Mutating a minibinder against a DUF4375 domain-containing protein

The target is a DUF4375 domain-containing protein from Pseudomonadota, or possibly one domain of it: MQPAFHDKANRLFSAITNDPRWDINDELLFQVAGFTFYGYCFGFGRLVCLMDADDIDAYVADKLTGLGAGAKYVQGMIARARQDFVTDEDAEPVDTDDPLSRLIGIGHSYFSADDFSPLVESVYKNYDLLSGE

The starting design is a 75-residue minibinder: MSESSSSSSSEEVEELEAEISFLLEILERLSKRLRGNLTPDREEFSALYEINRELAKLIDALARERKKKKKKKKQ

The two are predicted to dock like this:
């Protein structure tokens, strides 16, 4: 179960960050990729691999800090993404007009996908739309 | 505040597994419609998150029921 998670999640991560369009110095791109990647990992990890949510968060945090991002910055991103999946009875409904929640949801919608090319293209197309280019 | 009461841990596990499988099938069909769209229907996004929230509760409940089986002790 967990080896299959790491295999697929690592392949997606590499497909995004090894793309010629990748630029580690572009904060908007980092956020678009990071939130989309989190959505995929949460969907695949929770629903297919039956992993604990905290293990998924730790994995994503490790991958993002491995790119050189600061730990507190990444923890903020993870905390924000995790809010969309809180199961408390009092939790507010997800604000589906929030661009971050849409990025997370798009990534999550690939939870059972075998081919990552459309998701990678989605990351870069959504980045272009949010950047106004 | 509420205490869980269980009839049979094996029946509870099977019921949870069936409900999870049913919701996963629905979620997969919804997810295929959402893929590749930057601006999907707001209602479909809301449905995705609502189904996911229910699945998370069921998965957590399943994990708890499996723990009870492994302990082989009723409290």
């Amino acid at each position: 179960m967990q080896p299959a998670f790491h295999d697929k999640a690592n392949r997606l991560f590499s497909a995004i960050t090894n793309d010629p369009r990748w630029d580690i110095n572009d904060e908007l791109l980092f956020q678009v990729a990071g939130f989309t990647f989190y959505g995929y990992c949460f969907g695949f990890g929770r629903l297919v691999c039956l992993m604990d949510a905290d293990d998924i968060d730790a994995y994503v945090a490790d991958k993002l800090t491995g790119l050189g991002a600061g730990a507190k910055y990444v923890q903020g991103m993870i905390a924000r993404a995790r809010q969309d999946f809180v199961t408390d009875e009092d939790a507010e409904p997800v604000d589906t007009d929030d661009p971050l929640s849409r990025l997370i949801g798009i990534g999550h919608s690939y939870f059972s996908a075998d081919d990552f090319s459309p998701l990678v293209e989605s990351v870069y197309k959504n980045y272009d739309l949010l950047s106004g280019e | 505040m509420s205490e869980s009461s269980s009839s049979s841990s094996s029946e509870e596990v099977e019921e949870l597994e069936a409900e999870i499988s049913f919701l996963l099938e629905i979620l997969e069909r919804l997810s295929k419609r959402l893929r590749g769209n930057l601006t999907p229907d707001r209602e479909e996004f809301s449905a995705l998150y609502e189904i996911n929230r229910e699945l998370a509760k069921l998965i957590d409940a399943l994990a708890r029921e499996r723990k009870k089986k492994k302990k082989k002790k009723k409290q």

The target site is largely helical. It offers hydrophobic side chains such as Leu47, Phe85, Ile106 and Phe111 among charged ones such as Arg46, Asp97 and Arg102. The binder meets it with two helices and their connecting loop. All structures and binding effects described here are inferred by computation, not observed in experiments.

Round 1. Ala56→Glu replaces a small residue in the binder's second helix that only grazes target Arg46 and Thr87. Predicted affinity increases, and this becomes the best design so far. The glutamate forms a salt bridge with target Arg46 and rests against Phe42 and Thr87. A longer, polar side chain probably helps by reaching an arginine that alanine cannot bond with.

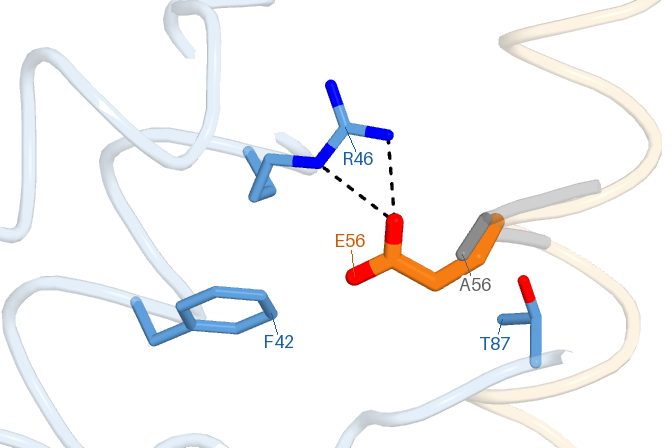
Ala56→Glu beside target Phe42, Arg46 and Thr87, with the old side chain gray, the new one orange and target residues blue. Each close-up shows one of several predicted models, with close polar atoms joined by dashes; the text counts only contacts that most of the models share.

Round 2. Leu34→Ala/Lys57→Glu changes a first-helix leucine that brushes target Ser109 and a second-helix lysine lying against target Thr87. The pair is computed to be unfavorable and is dropped. Glu57 still meets the threonine, but Ala34 has no lasting target contact, and binder Leu48 loses target His108 and Ser109. Looser packing or the charge reversal could be responsible.

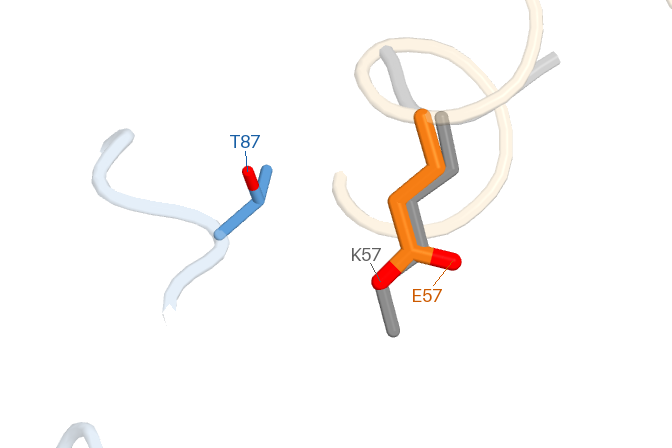
Lys57→Glu next to target Thr87.

Round 3. Glu28→Gln/Glu56→Ser alters a first-helix hydrogen bond partner of target Ser112 and the new salt bridge partner of target Arg46. Predicted affinity decreases, so both glutamates stay. Gln28 leans on target Phe111 without the hydrogen bond, while Ser56 hardly reaches the arginine. Each position gives up a polar interaction, and either loss may matter.

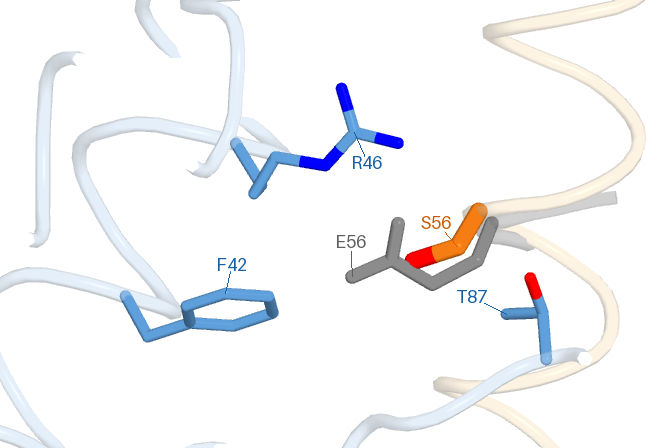
Glu56→Ser with target Phe42, Arg46 and Thr87.

Round 4. Phe45→Trp enlarges a second-helix ring that sits against target Thr96, Arg102, Gly105 and Ile106. This mutation is predicted to be advantageous and joins Glu56 in the best design so far. Tryptophan touches the same residues, while binder Arg42 and Tyr49 gain contact with target Thr96. The broader ring plausibly fills this patch more completely.

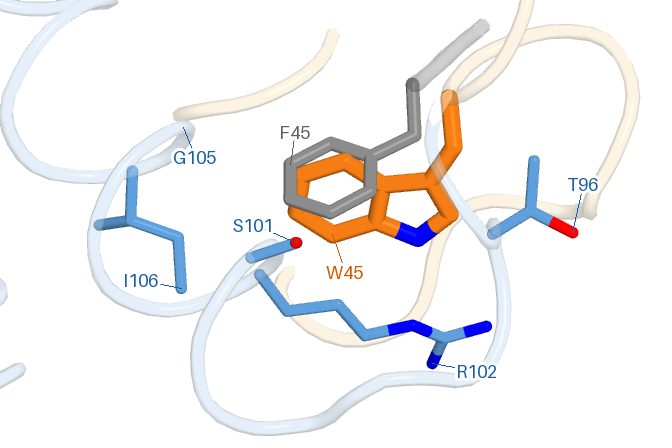
Phe45→Trp among target Thr96, Ser101, Arg102, Gly105 and Ile106.

Round 5. Glu56→Gln removes the charge from a residue that now contacts target Phe42 and Phe85 as well as bridging to Arg46. The change is predicted to be tolerated, with affinity about the same, and Glu56 is retained. Glutamine hydrogen-bonds to target Arg46 and the Phe85 backbone. Length and hydrogen bonding therefore seem to count for more here than a formal charge.

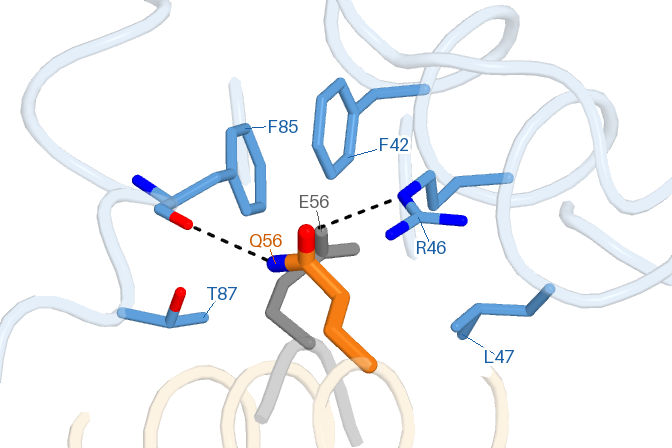
Glu56→Gln near target Phe42, Arg46, Leu47, Phe85 and Thr87.

Round 6. Tyr49→Met/Leu55→Phe changes two second-helix residues. The tyrosine lies against target Val94, Thr96 and Ser101 and hydrogen-bonds to the backbone of Ser101 and Arg102, while the leucine meets target Leu47. The combination is predicted to be severely damaging and is discarded. No reliable bound arrangement emerges, so there are no new contacts to read. Methionine lacks the tyrosine's ring and hydroxyl, and phenylalanine may crowd its surroundings.

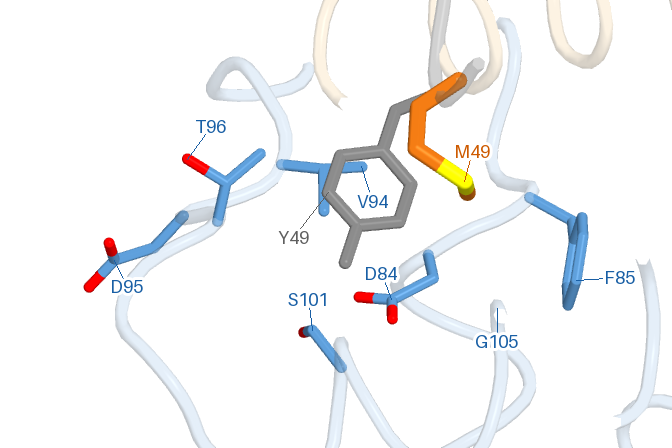
Tyr49→Met with nearby target residues, including Val94, Thr96 and Ser101.

Round 7. Leu27→Phe/Tyr49→His replaces a first-helix leucine touching target Phe111 and the same backbone-bonding tyrosine. Predicted affinity decreases sharply, and neither mutation is kept. Phe27 extends its contacts to target Leu47 and His108, but His49 keeps only target Val94. Histidine is probably too short to make the tyrosine's hydrogen bonds, though the phenylalanine's share in the result is unknown.

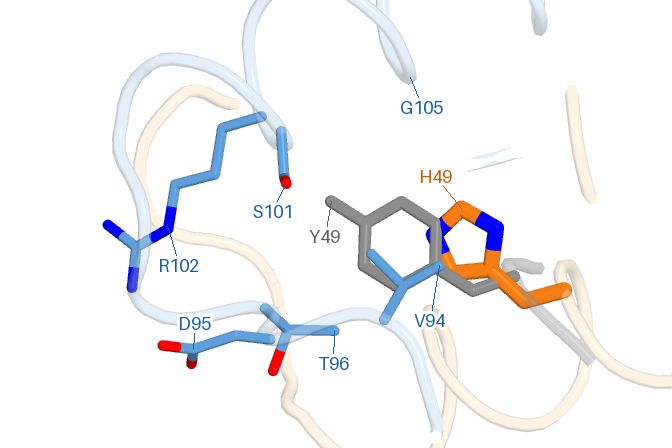
Tyr49→His near target Val94, Thr96, Ser101 and Arg102.

Round 8. Ser46→Leu/Arg53→Ile puts hydrophobic residues in the second helix. The binder's serine skims target Thr96, and its arginine hydrogen-bonds to the backbone of target Gln83, Asp84, Val86 and Glu92. The result is computed to be strongly unfavorable and is set aside. Leu46 settles against the threonine, but Ile53 touches only target Phe85. The likely cost is the lost backbone bonding, which suits arginine's long reach and many donor groups.

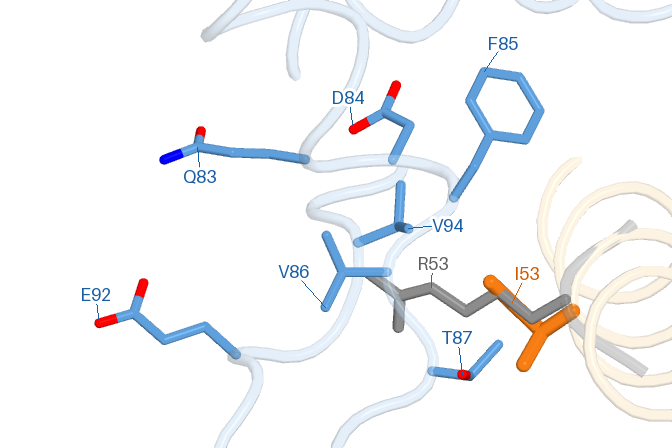
Arg53→Ile beside target Gln83, Asp84, Phe85, Val86 and Glu92.

Round 9. Arg42→Tyr/Tyr49→His changes a loop arginine that touches target Thr96 and forms a salt bridge with Asp97, along with the tyrosine bonded to the backbone of target Ser101 and Arg102. Predicted affinity decreases steeply, leaving the best design so far unchanged. Tyr42 keeps only the threonine contact, and His49 again only target Val94. Large losses with different partner mutations point toward Tyr49 being important, although the broken salt bridge may contribute here.

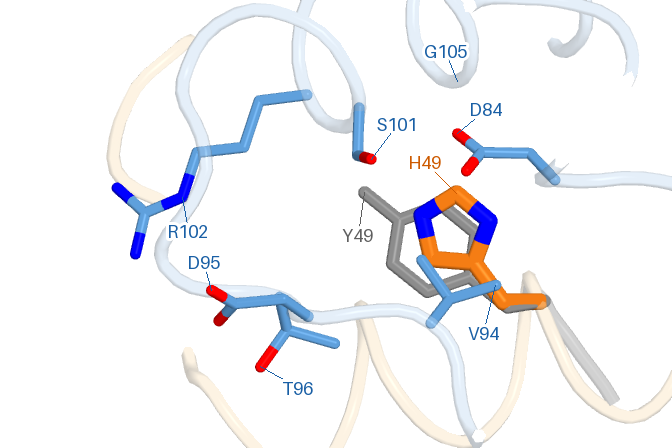
Tyr49→His with target residues including Asp84, Val94, Ser101 and Arg102.

Round 10. Glu56→Leu makes the binder's salt bridge partner for target Arg46 hydrophobic. This single mutation is predicted to be highly damaging, so glutamate remains. Leucine contacts target Phe42, Arg46, Phe85 and Thr87 but bonds to none of them, and binder Tyr49 loses its hydrogen bond to the target Arg102 backbone. Given that glutamine is tolerated, leucine probably covers polar groups without satisfying them.

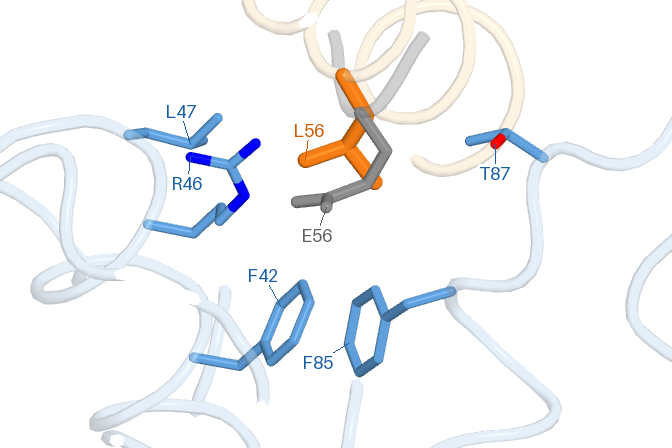
Glu56→Leu among target Phe42, Arg46, Leu47, Phe85 and Thr87.

Round 11. Leu48→Ala trims a second-helix residue that by now only lightly touches target Gly105. The mutation is computed to be unfavorable and is not adopted. Alanine makes no persistent target contact, while binder Tyr49 loses its bond to the target Arg102 backbone and binder Asn52 parts from target Phe85. The leucine may help by holding its neighbors in place.

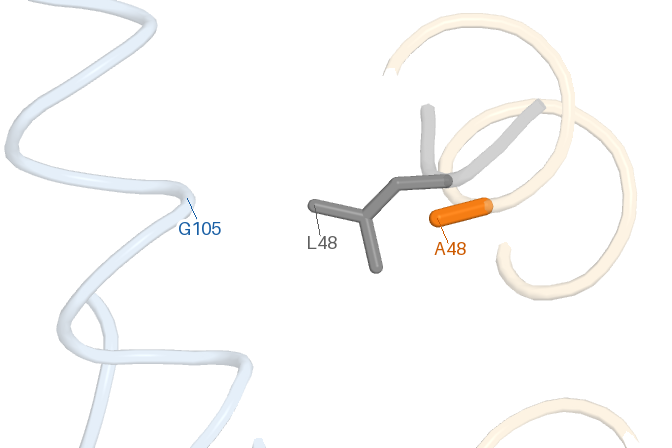
Leu48→Ala opposite target Gly105.

Round 12. Leu38→Ile/Ala63→Arg changes a loop leucine that grazes target Lys125 and a second-helix alanine with no regular target contact. Predicted affinity increases, and both mutations enter the best design so far. Ile38 nestles against target Arg102, Leu103, Asn126 and Leu130, and its backbone hydrogen-bonds to Arg102 and Asn126. Arg63 bonds to the target Leu50 backbone, despite approaching the like-charged target Arg46. A better-seated loop and the added reach of the arginine could each explain the gain.

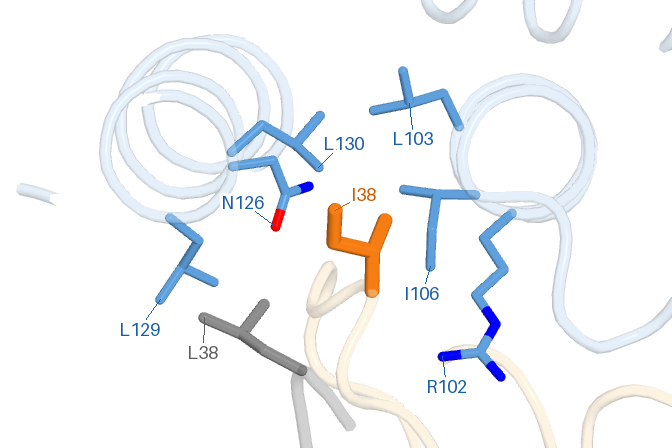
Leu38→Ile near target Arg102, Leu103, Asn126 and Leu130, with the old binder laid onto the new pose.

Round 13. Glu28→Met/Leu55→Phe replaces the glutamate that touches target Phe111 and hydrogen-bonds to Ser112, plus the leucine against target Leu47. The pair is computed to be very unfavorable and is abandoned. As in round 6, the binder cannot be placed on the target with confidence. Phe55 is common to both rounds, which suggests that the ring fits poorly, but it is never tested alone.

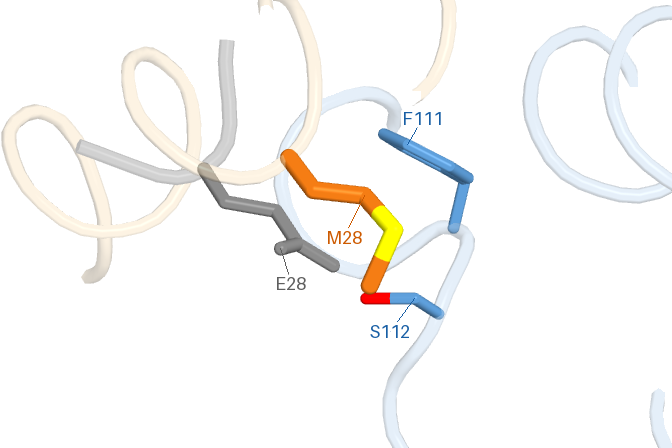
Glu28→Met by target Phe111 and Ser112.

Round 14. Leu24→Tyr/Asn37→Lys alters a first-helix leucine that contacts target Leu47 and Phe111 and a loop asparagine beside target Lys125. Predicted affinity decreases greatly, and the original residues stay. Tyr24 adds contact with target Val48, but Lys37 merely brushes target Ile106, and the backbone of binder Gly36 loses its hydrogen bond to target Ser122. Repulsion from the target's lysine may unsettle the loop, or the bulkier tyrosine may displace the helix.

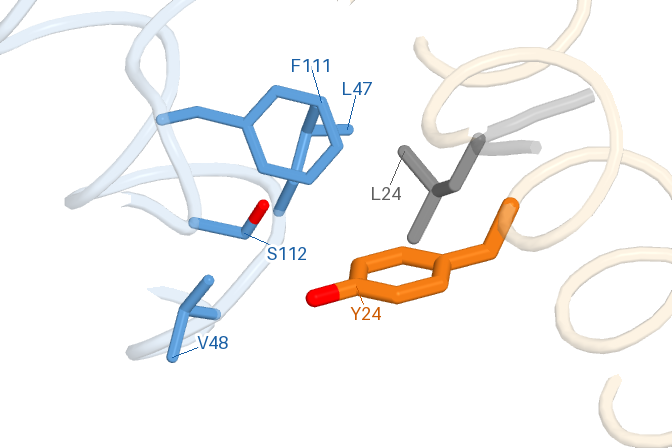
Leu24→Tyr with target Leu47, Val48, Phe111 and Ser112.

Round 15. Ile38→Lys/Leu55→Ile changes the loop residue seated against target Arg102, Leu103, Asn126 and Leu130, together with the leucine facing target Leu47. These mutations are predicted to be very damaging and are not carried forward. The binder shifts on the target, and although Ile55 keeps its contact, Lys38 finds no stable partner. A positive charge probably suits neither the target's leucines nor its nearby arginine.

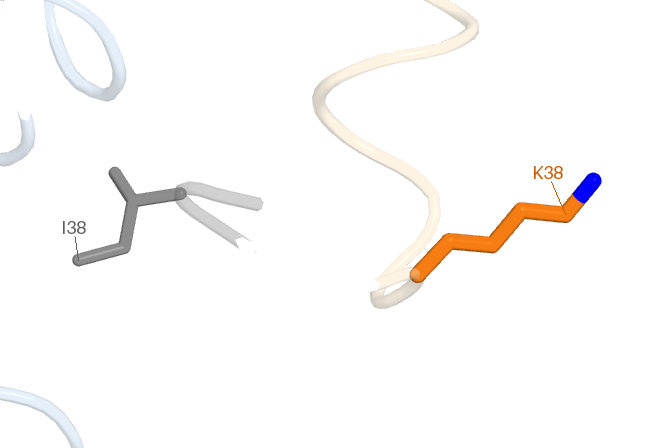
Ile38→Lys, with the old binder laid onto the new pose and no target residue close enough to draw.

Round 16. Arg35→Asn/Ile59→Val shortens a loop arginine that now just skims target Tyr110 and a second-helix isoleucine touching target Leu47 and Leu50. The pair is computed to be favorable, giving a new best design so far. Asn35 still only skims the tyrosine, Val59 keeps just target Leu50, and binder Arg63 gains contact with target Asp52. That contact may help, but the changes at the mutated positions do not explain the gain.

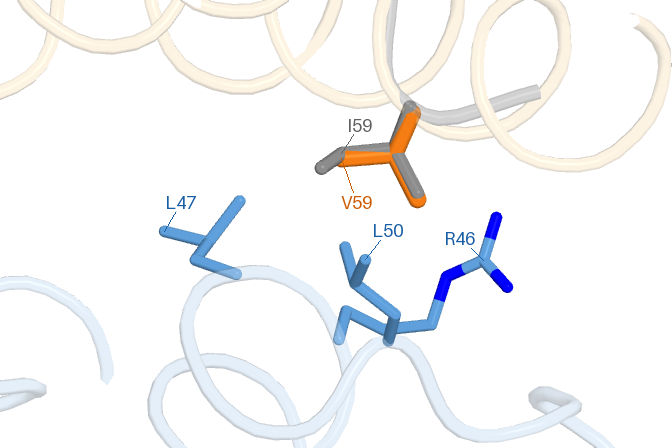
Ile59→Val near target Arg46, Leu47 and Leu50.

Round 17. Leu24→Trp/Leu34→Trp enlarges two first-helix leucines, the former against target Leu47 and Phe111 and the latter against target Ile106. Predicted affinity decreases by a wide margin, so both leucines remain. Trp24 reaches no new partner, and Trp34 makes only glancing contact with the isoleucine. The rings may be too bulky, though the contacts alone do not account for so large a loss.

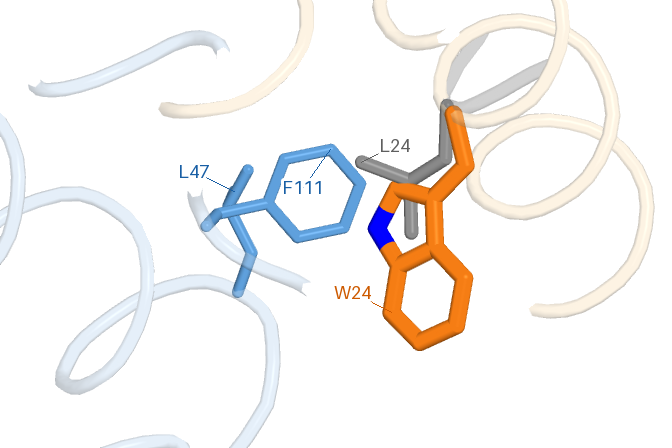
Leu24→Trp beside target Leu47 and Phe111.

The best design overall comes from round 16 and carries Arg35→Asn/Leu38→Ile/Phe45→Trp/Ala56→Glu/Ile59→Val/Ala63→Arg. Its interface is modelled with confidence, and its predicted binding is far better than that of the starting design.

Its sequence is: MSESSSSSSSEEVEELEAEISFLLEILERLSKRLNGNITPDREEWSALYEINRELEKLVDALRRERKKKKKKKKQ

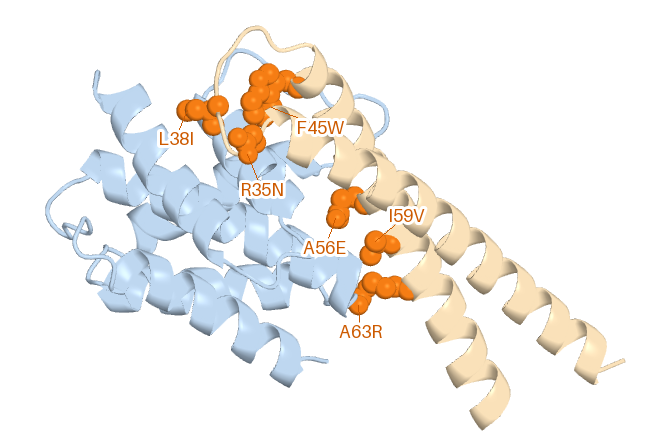
The final complex, with the target pale blue, the binder pale orange and side chains that differ from the start as orange spheres.

For this target, the predictions favor a second helix that combines packing with well-placed polar groups. Single mutations give the clearest guidance: tryptophan at binder position 45 against target Thr96, Arg102 and Ile106, leucine over alanine at 48, and glutamate or glutamine at 56 to bond with target Arg46.

Paired mutations suggest keeping binder Tyr49 and Arg53, which hydrogen-bond to the target backbone, and a hydrophobic isoleucine at 38 against target Leu103 and Leu130. The best model also places binder Val59 against target Leu50 and binder Arg63 in a salt bridge with target Asp52. Binder Leu24 and Leu55 cover target Leu47, while binder Glu28 bonds to target Ser112.

The predictions disfavor leucine at binder position 56 and, with less certainty because the mutations come in pairs, large aromatic rings at 24, 34 or 55, lysine at 37 or 38, and replacements at 49 or 53 that give up the backbone hydrogen bonds. Extra contact alone does not raise predicted affinity, particularly when it comes at the cost of a polar interaction.